Mutating a nanobody against a DUF3846 domain-containing protein

The target, a DUF3846 domain-containing protein from Erysipelotrichaceae: MKEEKIKVLVVEPQKKPRVEVIENTLDAKREIVQGEIELVELSDTADLICNEEGKYIGLEANRRFGNDVLVGTFLIVGSDGSEDFCSLSEEDIALYMERFGQIEDLKQEDIPEICYKIYGFE

The starting binder, a nanobody of 117 residues: EVQLVESGGGLVQPGGSLRLSCAASGGKRRILAMGWFRQAPGKEREFVAAIDLISGRTAYADSVKGRFTISADNSKNTAYLQMNSLKPEDTAVYYCAKIRGLGGVDWGQGTLVTVSS

This is the structural model for those sequences.
Amino acid sequence: MKEEKIKVLVVEPQKKPRVEVIENTLDAKREIVQGEIELVELSDTADLICNEEGKYIGLEANRRFGNDVLVGTFLIVGSDGSEDFCSLSEEDIALYMERFGQIEDLKQEDIPEICYKIYGFE
Amino acid sequence: EVQLVESGGGLVQPGGSLRLSCAASGGKRRILAMGWFRQAPGKEREFVAAIDLISGRTAYADSVKGRFTISADNSKNTAYLQMNSLKPEDTAVYYCAKIRGLGGVDWGQGTLVTVSS
């Protein structure tokens, strides 16, 4: 059964991560990331959601992610193998609070040029 | 822990066709994207094709556009690569990939494709 509201982590540029309860709808997620969403797998239990066109529209650099840089506000949601997103566990909240807790001093020049998520590691 | 099993490789004449399959199993979450890479002897592994299992959007390397088609069956967590008009330069070990996004990939063991007379 789909949760109507889910506990997520929201990470804005220049701010520490925060826990929020949001509507479990595509529109709520689009509103947070300010555009169409891109999905990135974090673990067996969590996904990251960011703006699909964030680099192309010039959103502010936020956090390093591997050899890439996340731009704009992103959120972390639970994923349990179903088609729907779910609340993060307390374990995942603690993990990702730690992982994204450091506010990074990133500039636009630090952002790699990546066209599409499928094609982005060529 | 996901396991990727490729199949469908083999020896084929130039101009021929092959269909590769990659079945993903053992994972506890839905798969967001799958793709194929290849590595010829002495060369670096290169991108061939990918499919976003959520949107159905596809991407191809320029060298295979118009000849290769990637597709998927989400109910089976399986991706397929239809390879037509094969050339000797397509000879390589083809690796299935589960694409996690932003450079994260889980690799299969590979299946050899040889295009030769």
């Amino acid at each position: 059964m789909k949760e109507e509201k889910i506990k997520v982590l929201v990470v804005e540029p220049q701010k520490k991560p925060r826990v929020e309860v949001i509507e479990n709808t595509l529109d709520a997620k689009r509103e947070i990331v300010q555009g169409e969403i891109e999905l990135v797998e974090l673990s067996d239990t969590a996904d990251l959601i960011c703006n699909e066109e964030g680099k192309y529209i010039g959103l502010e650099a936020n956090r390093r992610f591997g050899n890439d840089v996340l731009v704009g506000t992103f959120l972390i949601v639970g994923s349990d193998g179903s088609e729907d997103f779910c609340s993060l566990s307390e374990e995942d909240i603690a993990l990702y609070m730690e992982r994204f807790g450091q506010i990074e001093d990133l500039k636009q020049e630090d952002i790699p040029e990546i066209c599409y998520k499928i094609y982005g590691f060529e | 822990e996901v396991q990727l099993v490729e199949s469908g490789g083999g020896l084929v004449q130039p101009g021929g066709s092959l269909r590769l399959s990659c079945a993903a199993s053992g994972g506890k979450r839905r798969i967001l994207a799958m793709g194929w890479f290849r590595q010829a002897p002495g060369k670096e592994r290169e991108f061939v094709a990918a499919i976003d299992l959520i949107s159905g959007r596809t991407a191809y390397a320029d060298s295979v556009k118009g000849r290769f088609t990637i597709s998927a069956d989400n109910s089976k967590n399986t991706a397929y690569l239809q390879m037509n008009s094969l050339k000797p330069e397509d000879t390589a070990v083809y690796y299935c990939a589960k694409i996690r996004g932003l450079g994260g990939v889980d690799w299969g063991q590979g299946t050899l494709v040889t295009v030769s007379s």

The site mixed acidic and hydrophobic surfaces. Target E41 formed salt bridges with binder R29 in CDR1 and K98 in CDR3, while binder L102 lay against target V40, F65, D68 and L70. CDR2 reached target E52 and K117 to Y119, and the nanobody's framework residue F37 met target F121.

Nothing was assayed: all structures and effects on binding were computed. Residues are numbered sequentially along each chain, not by an antibody scheme. Each step mutated the incumbent, the best binder so far.

1. Together, R30P, A50V, I51V and L102Y were predicted to hurt binding. Binder R30 had hydrogen-bonded to the backbone of target E83, and L102 had occupied the hydrophobic patch around target L70. Proline may have distorted CDR1, or tyrosine crowded the patch, but the variant could not be placed reliably enough to tell.

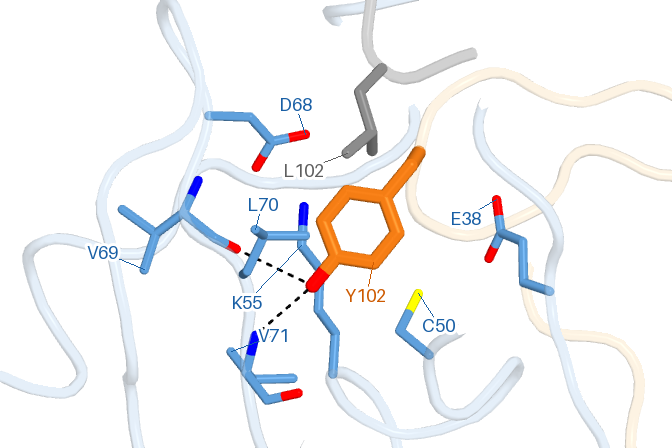
L102Y near target D68, V69 and L70, with the old side chain gray, the new one orange and target residues blue. Throughout, dashed lines are the polar contacts of just the one model drawn; a bond that most other predictions lack is treated as absent in the text.

2. With R57G set against the incumbent, the predicted advantage went to the incumbent. Binder R57 had formed a salt bridge with target E52. Glycine removes that charge and loosens the backbone, either of which could explain why no dependable binding mode emerged.

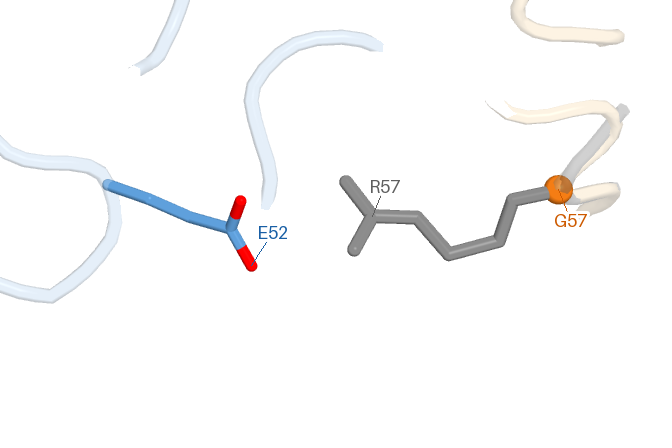
R57G laid onto the incumbent's pose, beside target E52.

3. The L32K, I54F and K98R mutations compromised predicted affinity. Binder L32 had rested against target L39, V40 and E41, and K98 had paired with that glutamate. Arginine retained the positive charge, but lysine at 32 put a charge beside hydrophobic side chains, a possible cost that the uncertain model could not confirm.

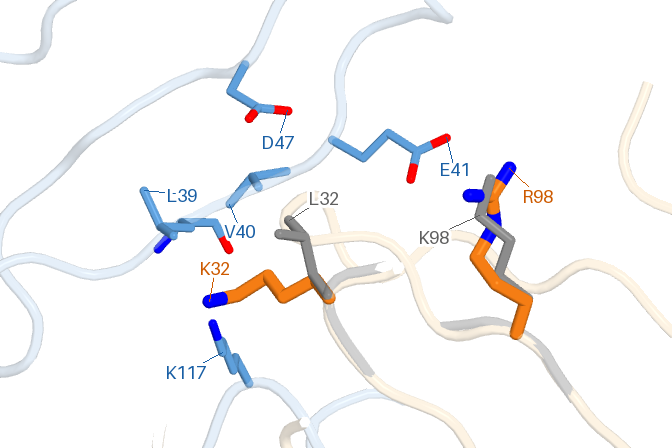
L32K and K98R laid onto the incumbent's pose, near target L39, V40 and E41.

4. For the K28A, A50K, K98V and I99L variant, the computed strength of binding shrank. Valine could not keep the salt bridge from binder K98 to target E41. Binder A50 and I99 had met target I118 and F121, respectively, so hydrophobic packing may also have suffered, although the new contacts were unresolved.

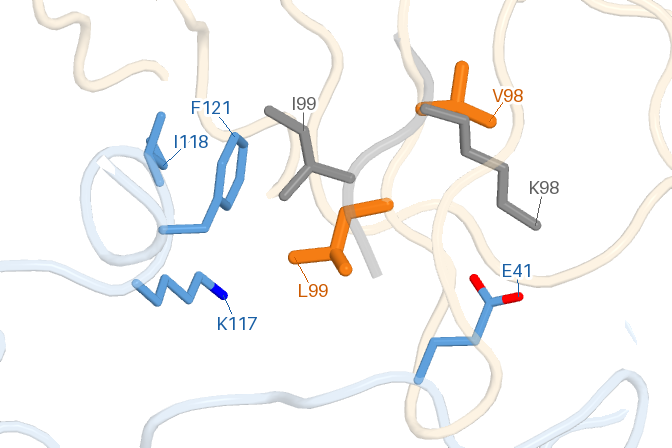
I99L and K98V laid onto the incumbent's pose, near target E41 and F121.

5. With R29K, D52E and G103S, predicted affinity declined from that of the incumbent. Binder R29 had bridged target E41 and D47 while hydrogen-bonding to nearby backbone, and binder D52 had paired with target K117. Charges were conserved, yet the complex became uncertain, suggesting that side-chain shape and reach mattered too.

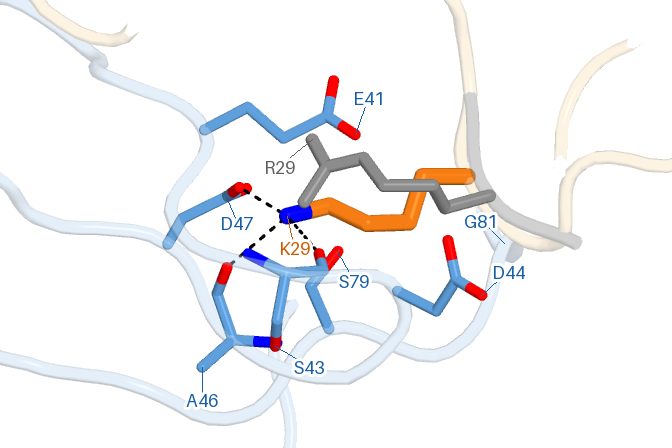
R29K among target E41, S43, A46 and D47.

6. Placing I51F, G101P and L102R in the binder weakened modelled binding. Binder I51 and G101 had only grazed the target, whereas L102 had sat among target V40, F65 and L70. Burying a charge there or stiffening CDR3 could be costly, but no trustworthy structure distinguished these possibilities.

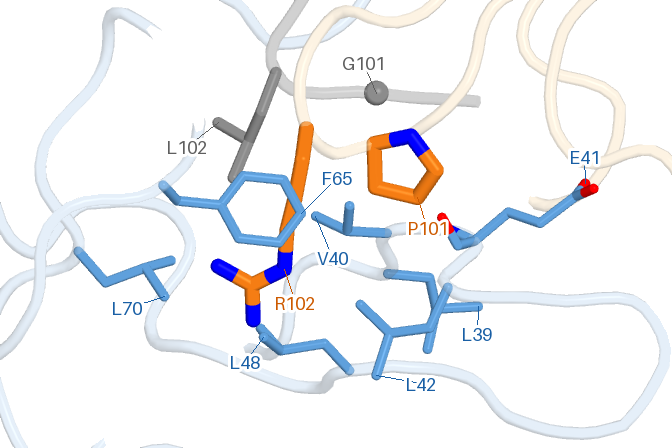
L102R and G101P laid onto the incumbent's pose, near target V40, F65 and L70.

7. Together, D52N, R100K and G103R were predicted to help binding, and the variant became the incumbent. Binder position 52 exchanged its contacts with target K117 and I118 for a hydrogen bond to the backbone of target I37. Binder K100 kept the main-chain hydrogen bond to target E41, and binder R103 lay against target F65, where glycine had merely brushed target F121. The nanobody also shifted, bringing its I54 onto target F85 and its R57 onto target E36, while giving up contacts with target A46, V40 and I118. Added positive charge plausibly suited the acidic site, but no single mutation could be credited.

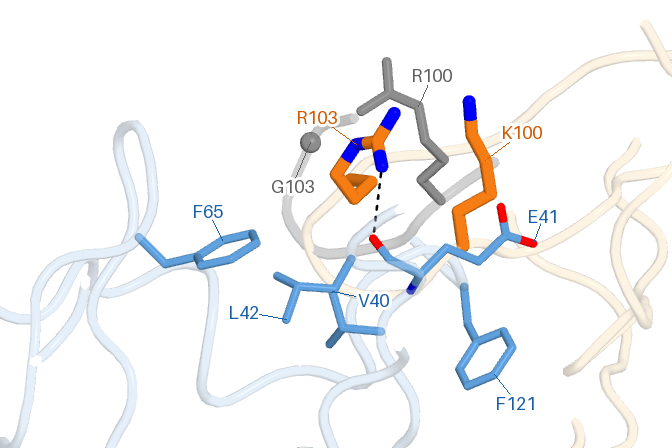
R100K and G103R near target E41, F65 and F121.

8. With L32I, A50F, K100V and V105I set against the new incumbent, the predicted advantage stayed with the incumbent. Binder L32 had contacted target L39 and E41, and binder K100 had paired with the E41 backbone; the other positions had no stable contact. Branching close to the main chain may have disturbed this fit, though the variant's placement was uncertain.

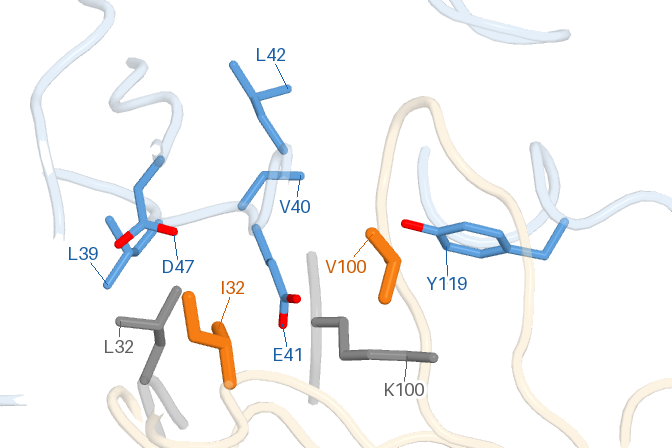
L32I and K100V near target L39, V40 and E41.

9. The R29H, R57Y and R103D mutations severely compromised predicted affinity, leaving no convincing complex. Binder R29 had paired with target E41 and D47, and binder R57 with target E52, while binder R103 had covered target F65. Removing these arginines and adding an acid probably spoiled the charge match.

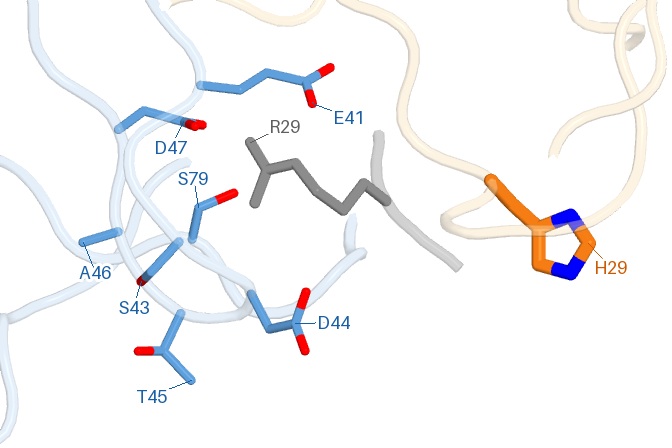
R29H laid onto the incumbent's pose, near target E41, S43 and D47.

10. For the R29K, R30S, A50P and R103V variant, the computed strength of binding shrank sharply. The replaced arginines had engaged target E41, D47, E83 and F65. Those contacts may have weakened, and proline may have disrupted a binder strand, but the new arrangement remained undefined.

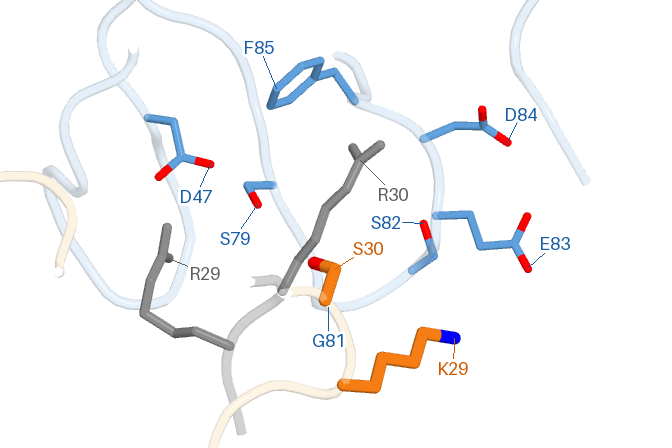
R29K and R30S laid onto the incumbent's pose, near target D47, S82 and E83.

11. With A50I, N52I, R103H and V105S, predicted affinity fell far below that of the incumbent. Isoleucine lacks the amide with which binder N52 could bond to the backbone of target I37, and histidine offers less reach and charge than the arginine beside target F65. Without a reliable structure, neither explanation could be preferred.

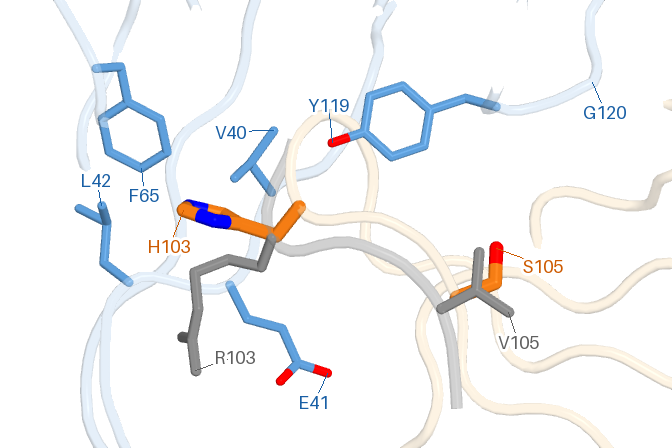
R103H and V105S near target F65, Y119 and G120.

12. Placing L32Y alone in the binder greatly weakened modelled binding. Leucine had fitted against target L39 and E41. The larger, more polar ring was apparently not accommodated in this incumbent, although the model was too uncertain to show why.

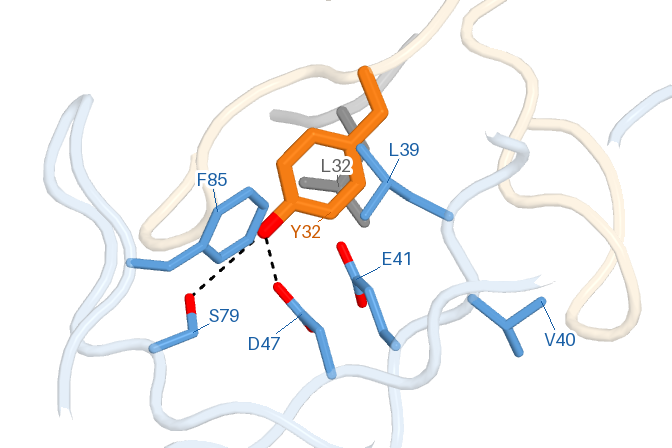
L32Y among target L39, E41, D47, S79 and F85.

13. Together, S55H, A59L, K98L and G101R were predicted to hurt binding badly. Leucine at binder 98 could not maintain the salt bridge to target E41. The other mutations enlarged small residues that had skimmed the target, so crowding was also possible; no credible docking emerged.

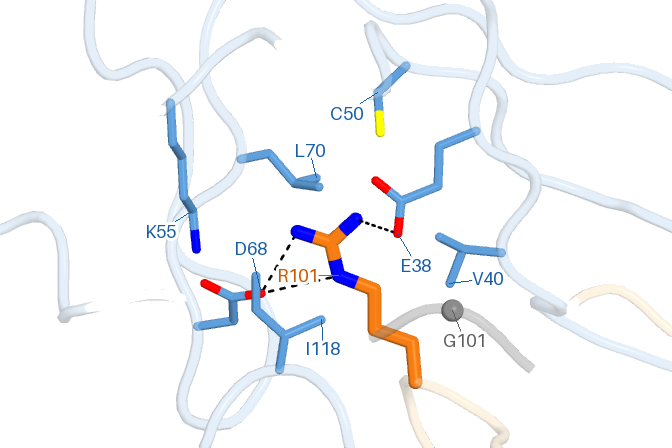
G101R near target E38, V40, D68 and L70.

14. With R29S, A50H and R103W set against the incumbent, the incumbent held a large predicted advantage. Serine, short and neutral, could not replace binder R29 between target E41 and D47. Any packing that tryptophan offered in place of arginine at target F65 apparently failed to compensate, though the new contacts were unclear.

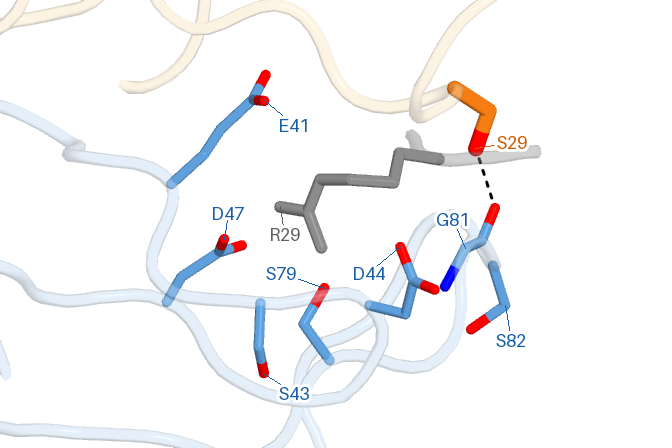
R29S near target E41, S43 and D47.

15. The R29K, A50T, G101S and V105N mutations heavily compromised predicted affinity and left the binding mode unsettled. Of the replaced residues, only R29 had made firm contacts, with target E41, S43 and D47. Lysine may have been unable to span these partners as arginine had, but R29K was never isolated.

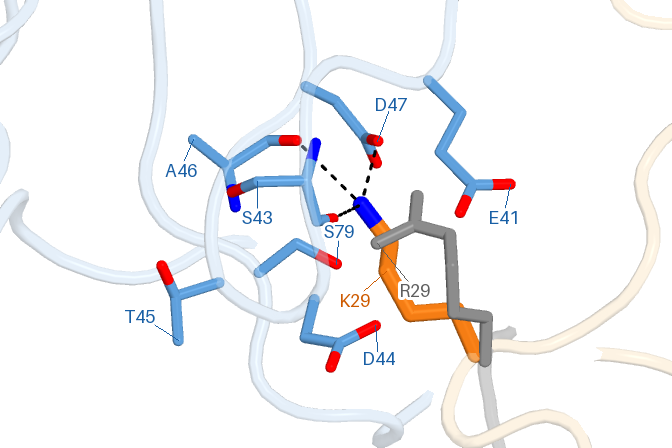
R29K beside target E41, S43 and D47.

16. For the R29E, L32G, G101N and R103P variant, the computed strength of binding shrank drastically. Glutamate at binder 29 would be expected to repel its former partners, target E41 and D47. Side chains that had covered target L39 and F65 were also lost, and no well-defined complex remained.

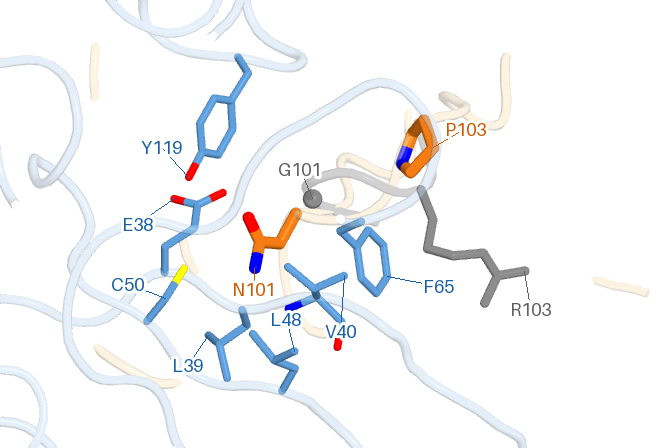
G101N and R103P laid onto the incumbent's pose, near target L39, V40 and F65.

17. With G104R, predicted affinity improved greatly, and the variant became the incumbent. Glycine had made no lasting contact, whereas arginine hydrogen-bonded to the backbone of target E41 and lay against target F65. Binder L102 also gained a backbone hydrogen bond to target E38, and binder R103 met target P112. The gain belonged to this mutation alone, probably because arginine combines a long packing surface with a hydrogen-bonding tip.

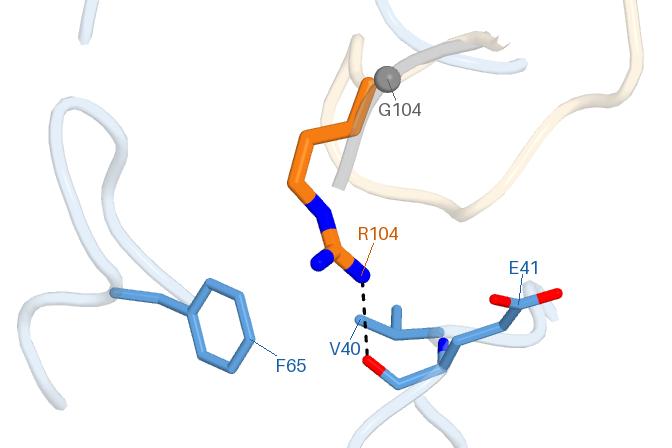
G104R beside target V40, E41 and F65.

18. Placing R30F, L32Y, T58I and V105A in the binder strengthened modelled binding, and all were carried forward. Binder F30 stayed against target S82 and E83, trading arginine's hydrogen bonds there for a main-chain bond with target G81. Where leucine had by now contacted only target L39, binder Y32 also reached target E41, D47 and F85 and hydrogen-bonded to D47 and S79. Binder A105 remained on target F121, and binder I58 made no stable contact. Contacts from binder F47 to target F121 and from binder N52 to target Y119 were lost. Since L32Y alone had fared badly in step 12, its fit probably depended on R104 or the accompanying mutations.

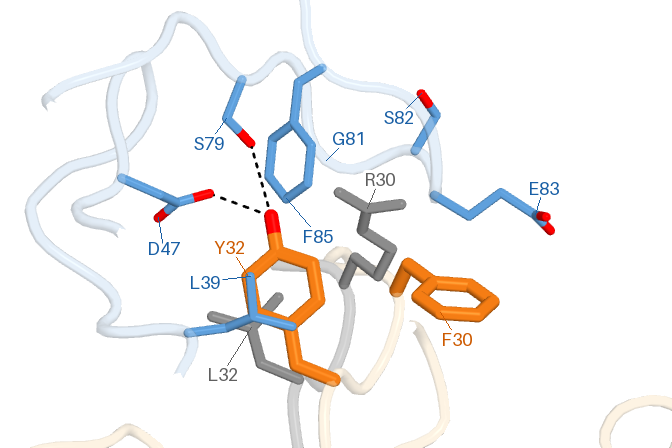
L32Y and R30F near target L39, D47, S79, G81 and E83.

19. Together, K98E, I99E, G101P and R104P were predicted to hurt binding severely. The charge facing target E41 was reversed, an acid replaced the isoleucine on target Y119, and proline displaced the arginine that had engaged target E41 and F65. Repulsion and a distorted CDR3 were plausible causes, though the variant could not be positioned with confidence.

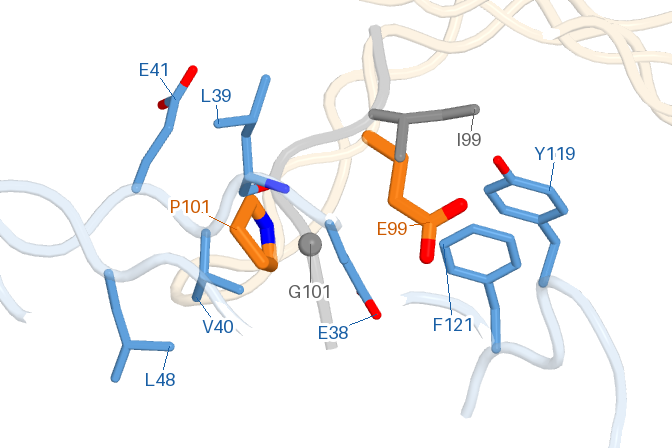
I99E and G101P laid onto the incumbent's pose, near target V40, E41 and Y119.

The best design was the variant from step 18: EVQLVESGGGLVQPGGSLRLSCAASGGKRFIYAMGWFRQAPGKEREFVAAINLISGRIAYADSVKGRFTISADNSKNTAYLQMNSLKPEDTAVYYCAKIKGLRRADWGQGTLVTVSS

It carried R30F, L32Y, D52N, T58I, R100K, G103R, G104R and V105A. Its interface was modelled with confidence, and it was predicted to bind far better than the starting nanobody.

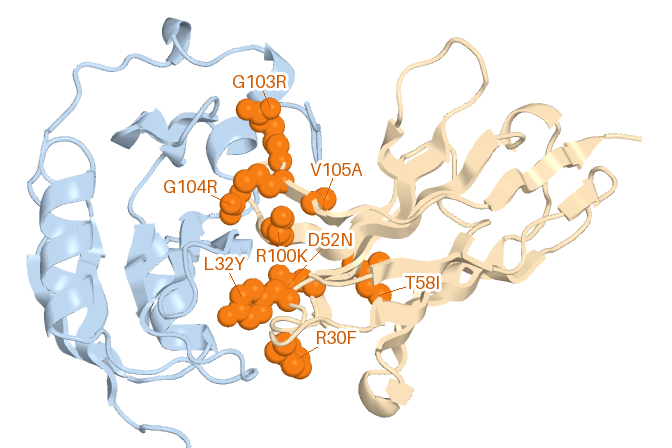
The final complex, with the target pale blue, the binder pale orange and side chains that differ from the start as orange spheres.

Overall, the predictions favored positive side chains facing the target's acids. Binder R29 paired with target E41 and D47, binder K98 with E41, binder R57 with target E52, and binder R103 with target D68. Target E41 was the hub, since its backbone also bonded to binder K100 and R104. Single mutations directly supported arginine at 57 and 104; support for the others came from contacts and combined mutations.

Around these charges, the predictions favored hydrophobic packing: binder L102 on target V40, F65 and L70, binder I54 on target L39, binder A50 and I99 on target Y119, and binder F37 and A105 on target F121. Tyrosine at binder 32 supplied both packing and hydrogen bonds, but was favored only in the later sequence context. The changes to avoid, judged mostly from combinations, were replacing binder R29, R57, K98 or L102, enlarging binder A50 or G101, and putting acids or prolines into CDR3.